The target was the bacterial UPF0102 protein A2V69_02895.

Target sequence: MREKKDLGDAGEKIAESYLKDRGYKILDKNFRYSKLGELDIVAQKDNNVIFLEVKTRQKTGLSEFLPEDNITFDKQKKLIKLAQIYLSKQKLLDSSWQIDILAVEIYRNGSFDIRHTENAIADRW

Starting binder sequence: MKRTTYYFGGLGLELAEEIVRELEEAARQFPDGSAEVRREPNRIYIEFRLGNVVLEFDFAGPADEEAREQVRRIKRLIERIVEEAQ

Predicted starting complex, target first:
């Protein structure tokens, strides 16, 4: 329980630093709405609003890279709905937007790898 | 255009050059392939293209004790990407 929460917090901090280094402006973090869930990171680059789902795991050995964009259909629908709610509340409905996945793999020595898949939920609305 | 970026912080630049060579060789096998490399003192970036697929690799940091095994892991990833591109 506590280790999983600490790992998730570390992954989100890594994701935030990665995004800033690559020219993203962080608009919001951990936005919650009702029982729908949470948007991990909301960012902007150019005129595009990017909603990032952060998937974090600790690597205890080296394995093959896994597709981190295997998000359940139900989760995808919730993320789309949360994104639209965020855009409405922030008066950004005219903005282009997309949902990305950031897979963060953290090693015991503190190093990490990232796989950033842009527009990961493109064919689902 | 779909873009995926892989960041590796513990590979070391010497071993990253092995990956660069692998990507450059792979790109030459495809008429629509390209590999564009940018080298900085402590970082190597490579943009690898096959048609509409864009992959970025971002190598930083000094090599750690897992670096050689990471090279093997990355080479297998590249092999899968190339195989899927036919």
């Amino acid at each position: 329980m506590r280790e999983k929460k600490d790992l998730g917090d570390a992954g989100e901090k890594i994701a935030e630093s990665y995004l800033k280094d690559r020219g993203y402006k962080i608009l919001d973090k951990n936005f919650r709405y009702s029982k729908l869930g949470e948007l991990d990171i909301v960012a902007q680059k150019d005129n595009n609003v990017i909603f990032l789902e952060v998937k974090t795991r600790q690597k205890t050995g080296l394995s093959e890279f896994l597709p981190e964009d295997n998000i359940t259909f139900d989760k995808q629908k919730k993320l789309i709905k949360l994104a639209q709610i965020y855009l409405s509340k922030q008066k950004l409905l005219d903005s282009s937007w997309q949902i990305d996945i950031l897979a963060v793999e953290i090693y015991r020595n503190g190093s990490f790898d990232i796989r950033h898949t842009e527009n990961a939920i493109a064919d689902r609305w | 255009m779909k873009r995926t970026t892989y960041y590796f912080g513990g590979l070391g630049l010497e071993l990253a050059e092995e990956i660069v060579r692998e990507l450059e060789e792979a790109a030459r096998q495809f008429p629509d392939g390209s590999a564009e490399v940018r080298r900085e003192p402590n970082r190597i970036y490579i943009e690898f293209r096959l048609g509409n697929v864009v992959l970025e690799f971002d190598f930083a940091g000094p090599a750690d004790e897992e670096a050689r095994e990471q090279v093997r892991r990355i080479k297998r990833l590249i092999e899968r990407i190339v195989e899927e591109a036919q």

All structures and changes in binding described here were computed, and none was checked by experiment.

The first candidate changed the binder's E to Y at position 66, in the second helix, and predicted affinity was higher. The glutamate had no stable partner, whereas the tyrosine lay against target L62, Y107 and N109, probably covering a partly nonpolar patch that suited a ring better than a charge. This candidate became the incumbent.

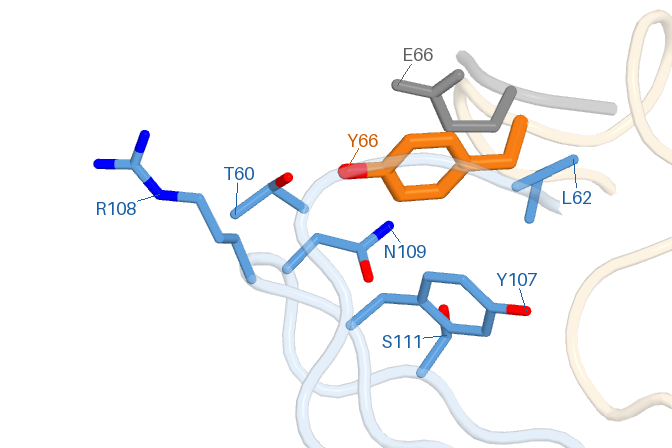
E to Y at position 66, with the old side chain in gray, the new one in orange, and target residues including L62, Y107 and N109 in blue. Only one of the repeated predictions is pictured each time, with dashes for its possible hydrogen bonds; the description keeps to bonds found in a majority of the models.

Predicted affinity fell with T to K at position 5, in the binder's first strand. The backbone hydrogen bond to target H116 remained, and lysine added a salt bridge to target E118. However, binder Y7, R43 and E56 lost their respective contacts with target Y18, D21 and R22, which may have outweighed the gain.

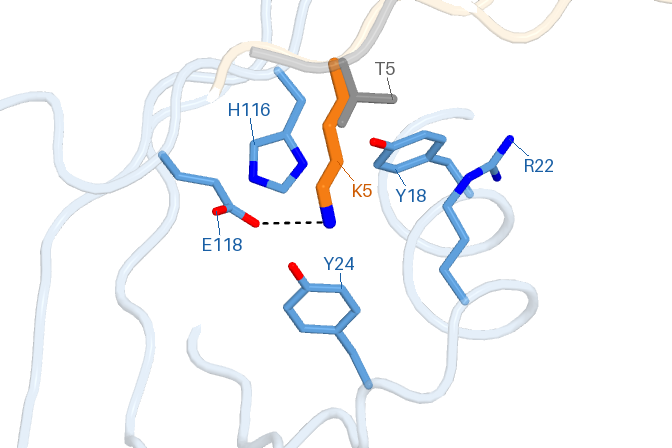
T to K at position 5, with target Y18, R22, H116 and E118.

Replacing R with Y at position 73, in the second helix, made predicted affinity much lower. The arginine had formed salt bridges with target E105 and D113, hydrogen-bonded to Y107 and the S63 backbone, and rested against L62, S63 and F65. The tyrosine candidate could not be placed reliably, so its contacts were unknown, though a neutral ring could not supply those charge pairs.

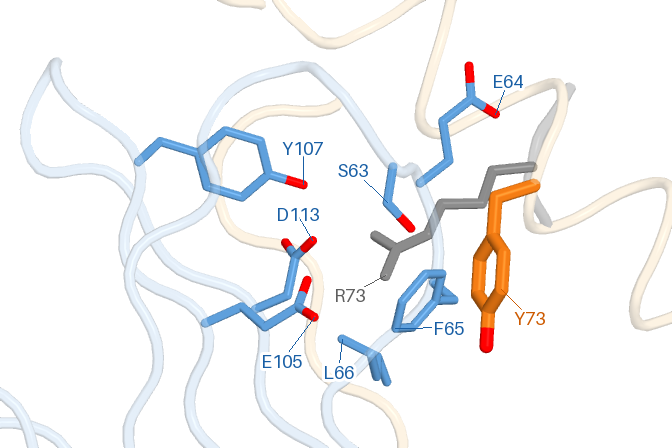
R to Y at position 73, with target S63, F65, E105, Y107 and D113.

A candidate with T to Q at position 5 had lower predicted affinity than the incumbent. Glutamine kept the backbone bond to target H116 and added hydrogen bonds to target Y18 and E118. Binder Y7 came away from target Y18, and binder Q70 from target L62, suggesting that the new polar bonds did not repay the lost packing.

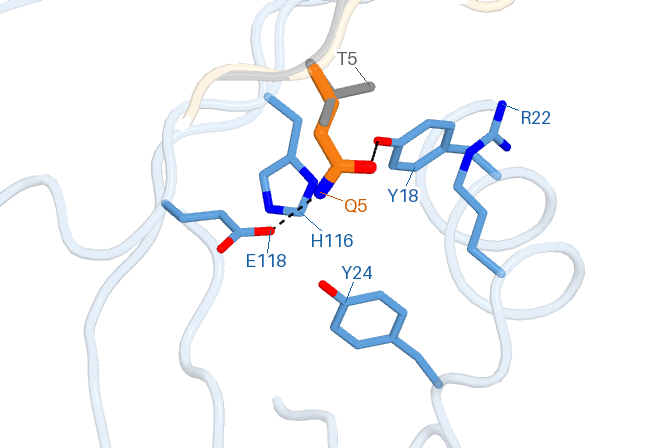
T to Q at position 5, beside target Y18, H116 and E118.

With T to H at position 4, in the first strand, predicted affinity dropped sharply. Threonine had leaned on target R115, while histidine met target T117 instead. Losing the R115 contact may have mattered, as may losing a beta-branched side chain, a shape that favors strands.

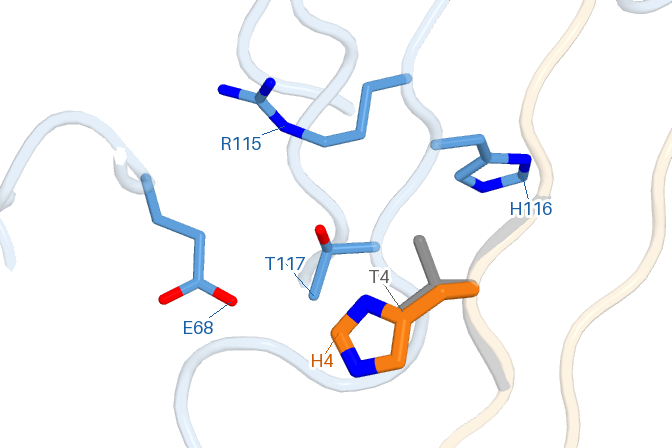
T to H at position 4, near target R115 and T117.

The replacement of T with I at position 4 left predicted affinity about the same. Isoleucine, also beta-branched, held on to target R115 and reached T117 as well. The threonine hydroxyl therefore seemed dispensable, but the extra contact brought no clear benefit, and the incumbent kept T4.

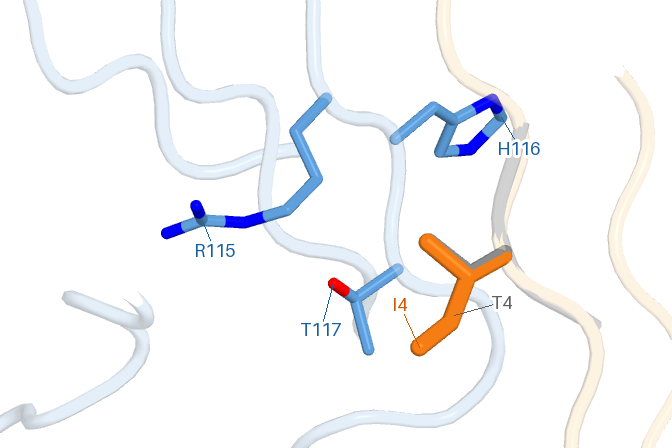
T to I at position 4, with target R115, H116 and T117.

Changing R to Q at position 73 lowered predicted affinity. Of the arginine's contacts, glutamine preserved only the hydrogen bond to the target S63 backbone. It was probably too short to span the site, and it had no charge to offer target E105 and D113.

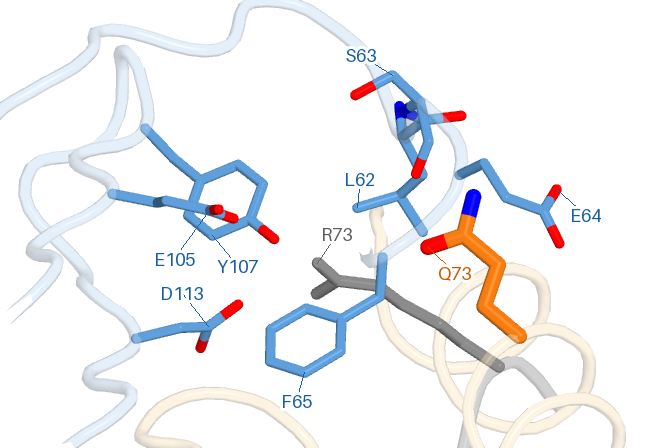
R to Q at position 73, among target S63, F65, E105 and D113.

Predicted affinity was lower for T to Y at position 4. Like histidine, tyrosine exchanged target R115 for T117. Set beside isoleucine, which touched both, this suggested that T117 was no substitute for R115, although the contacts did not explain why histidine cost more.

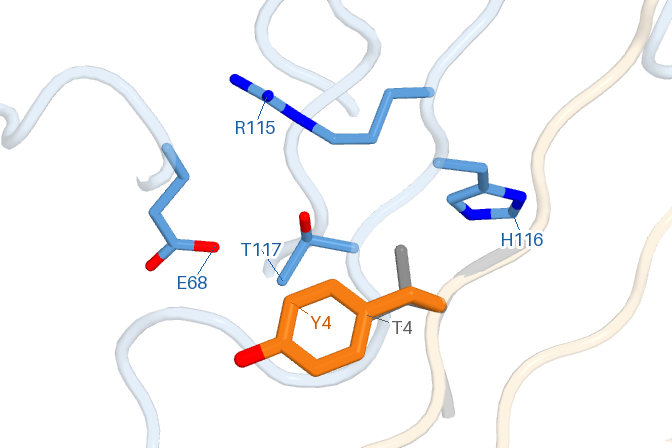
T to Y at position 4, alongside target R115 and T117.

In the second helix, I to M at position 74 reduced predicted affinity. Isoleucine had sat against the ring of target F65, but methionine made no lasting contact with the target. Hydrophobicity alone was apparently insufficient, and the compact, branched shape may have fitted better.

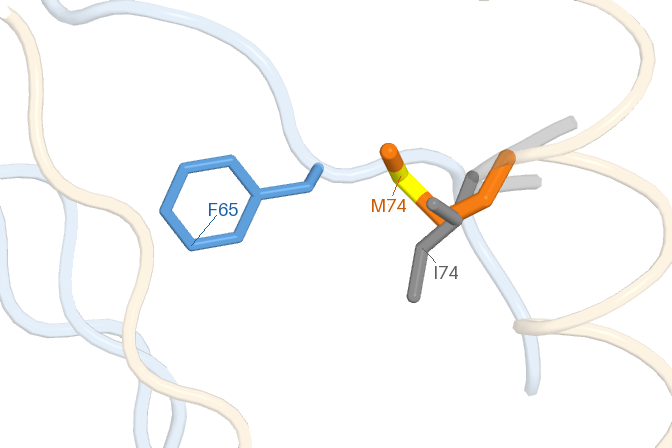
I to M at position 74, with target F65.

The candidate carrying F to K at position 8, in the first strand, came out lower in predicted affinity. Phenylalanine had contacted target F65 and D113; lysine gave up F65 and formed a salt bridge with D113. Binder R73 also lost its bonds to target E105 and Y107, so the new charge may have disturbed the arginine's network while removing aromatic packing.

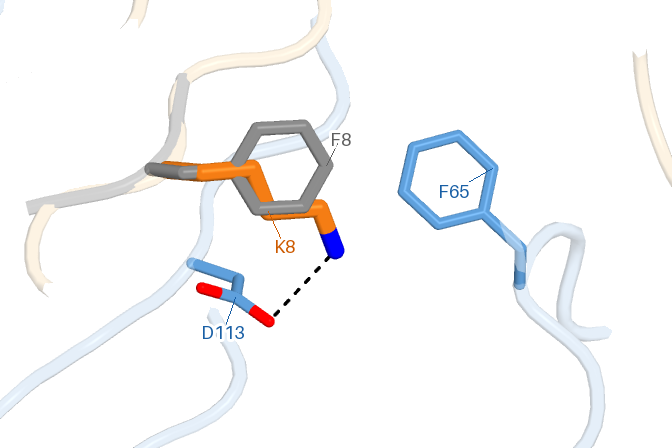
F to K at position 8, with target F65 and D113.

Near the start of the first strand, K to I at position 2 gave lower predicted affinity. Both side chains only grazed target T117 and E118, leaving no local explanation. The cost may have been indirect, since binder Y7 lost contact with target Y18 and binder R73 lost its salt bridge to target D113.

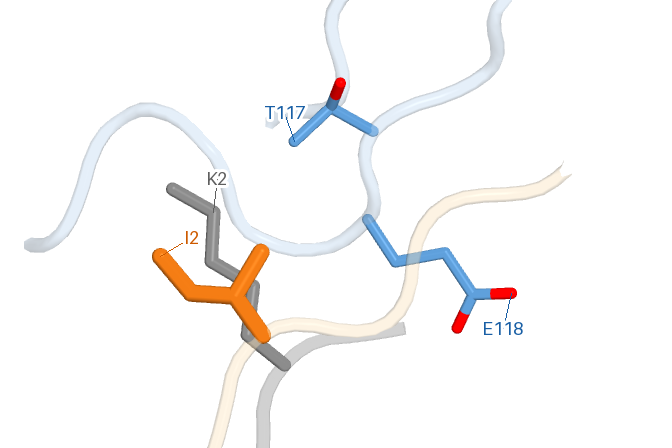
K to I at position 2, near target T117 and E118.

Reversing a charge in the same strand, R to E at position 3, made predicted affinity far lower. The backbone hydrogen bond to target E118 survived, but where arginine had lain against that glutamate there was now another negative charge, which probably repelled it. The salt bridges from binder R43 and D58 to target D21 and R22 also disappeared.

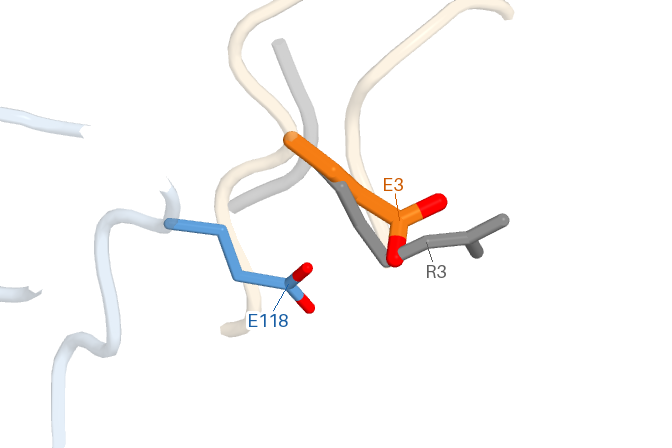
R to E at position 3, beside target E118.

Predicted affinity declined with T to Y at position 5. The ring settled against target Y18, R22 and H116 with the backbone bond intact, but binder Y6, Y7 and R43 lost their respective contacts with target F65, Y18 and D21. Again a larger residue here seemed to gain contacts at the expense of existing ones.

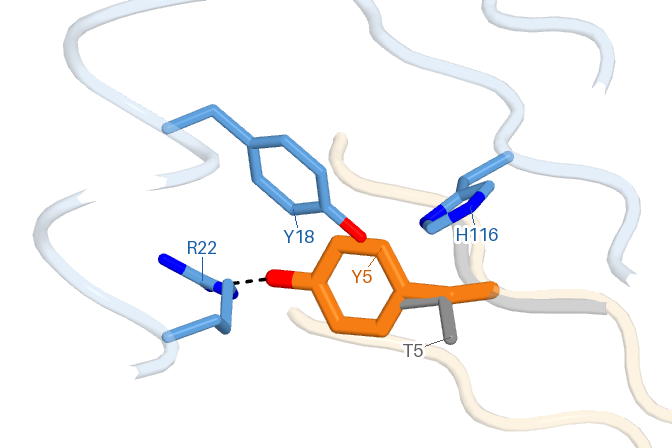
T to Y at position 5, with target Y18, R22 and H116.

For T to E at position 5, the fall in predicted affinity was large. Glutamate hydrogen-bonded to target Y18 and paired with target R22, yet it sat near the negative target E118, and binder R43 lost its salt bridge to target D21. Repulsion plausibly added to the disruption seen with the other replacements of T5.

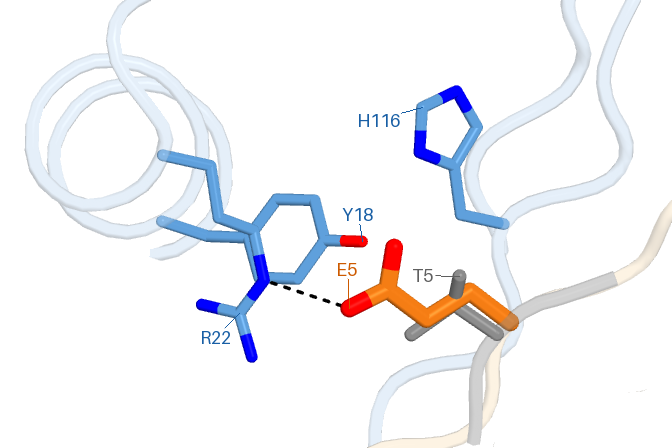
T to E at position 5, near target Y18, R22 and H116.

Swapping R for Y at position 3 lowered predicted affinity. Tyrosine retained both the backbone bond and the packing with target E118, but the salt bridges to target D21 and R22 were lost, as was binder Y6's contact with target F65. Positive ranking above neutral, and neutral above negative, suggested that charge mattered beside E118.

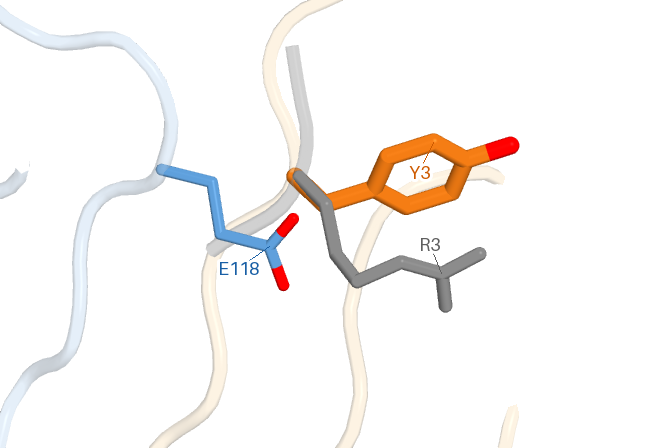
R to Y at position 3, with target E118.

Much lower predicted affinity followed R to L at position 73. Leucine touched target S63, E64 and F65 but made none of the arginine's hydrogen bonds or salt bridges, and binder L77 lost contact with target F65. Together with tyrosine and glutamine, it pointed to a need for a long, positively charged side chain.

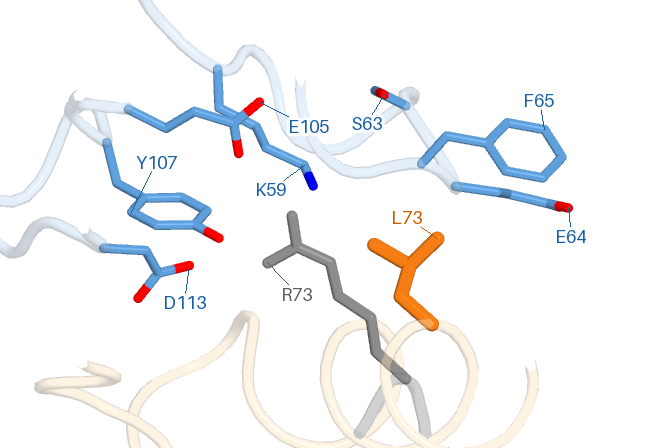
R to L at position 73, among target S63, E64, F65, E105 and D113.

In the loop after the first strand, G to S at position 9 raised predicted affinity. Glycine had hardly reached target F112. Serine nestled against it, made a backbone-to-backbone hydrogen bond and also bonded to the F112 backbone through its hydroxyl, which probably extended and steadied the strand pairing. This candidate, still carrying Y66, became the incumbent.

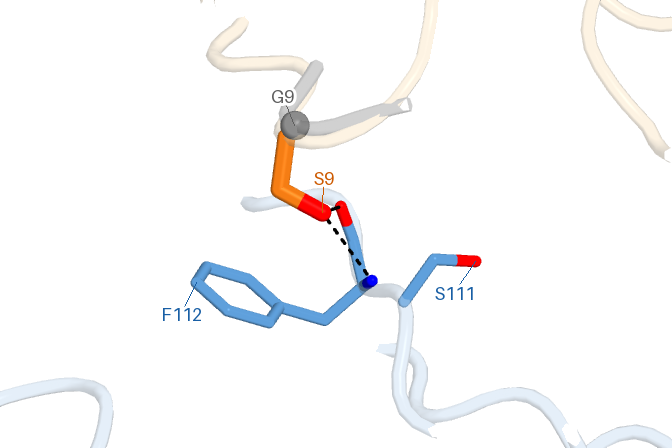
G to S at position 9, with target S111 and F112.

Against that incumbent, D to S at position 64, in the loop before the second helix, had lower predicted affinity. Aspartate had hydrogen-bonded to target N109 and S111, while serine only brushed them, probably because it lacked the reach of the carboxylate. Binder D64 was retained.

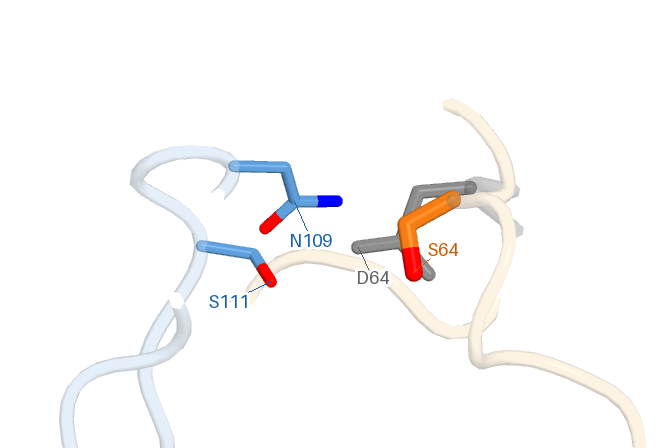
D to S at position 64, with target N109 and S111.

The best design overall combined E to Y at position 66 with G to S at position 9. Its predicted affinity was much higher than that of the starting binder, and its interface was modelled with confidence.

Final binder sequence: MKRTTYYFSGLGLELAEEIVRELEEAARQFPDGSAEVRREPNRIYIEFRLGNVVLEFDFAGPADEYAREQVRRIKRLIERIVEEAQ

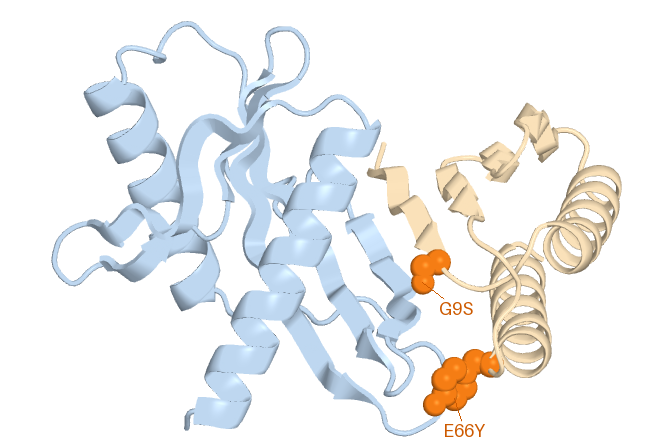
The whole final complex, with the target in pale blue, the binder in pale orange, and the changed side chains Y66 and S9 as orange spheres.

The predictions favored a binder strand paired with the target's backbone, with binder positions 3, 5, 7 and 9 bonded to target E118, H116, I114 and F112. Along that stretch they preferred lysine over isoleucine at 2, a positive residue at 3, a beta-branched one at 4 against target R115, a small threonine at 5, an aromatic ring at 8 and serine at 9. In the second helix they favored tyrosine at 66 over target L62, Y107 and N109, arginine at 73 against target E105 and D113, and isoleucine at 74 against target F65. In the preceding loop, they preferred aspartate at 64 for its bonds to target N109 and S111.

The predictions argued against negative charge near target E118, rings at binder position 4, larger residues at 5, lysine at 8 and neutral residues at 73. New contacts tended not to raise predicted affinity when they came at the cost of packing on target Y18 or F65, or of the salt bridges to target D21 and R22.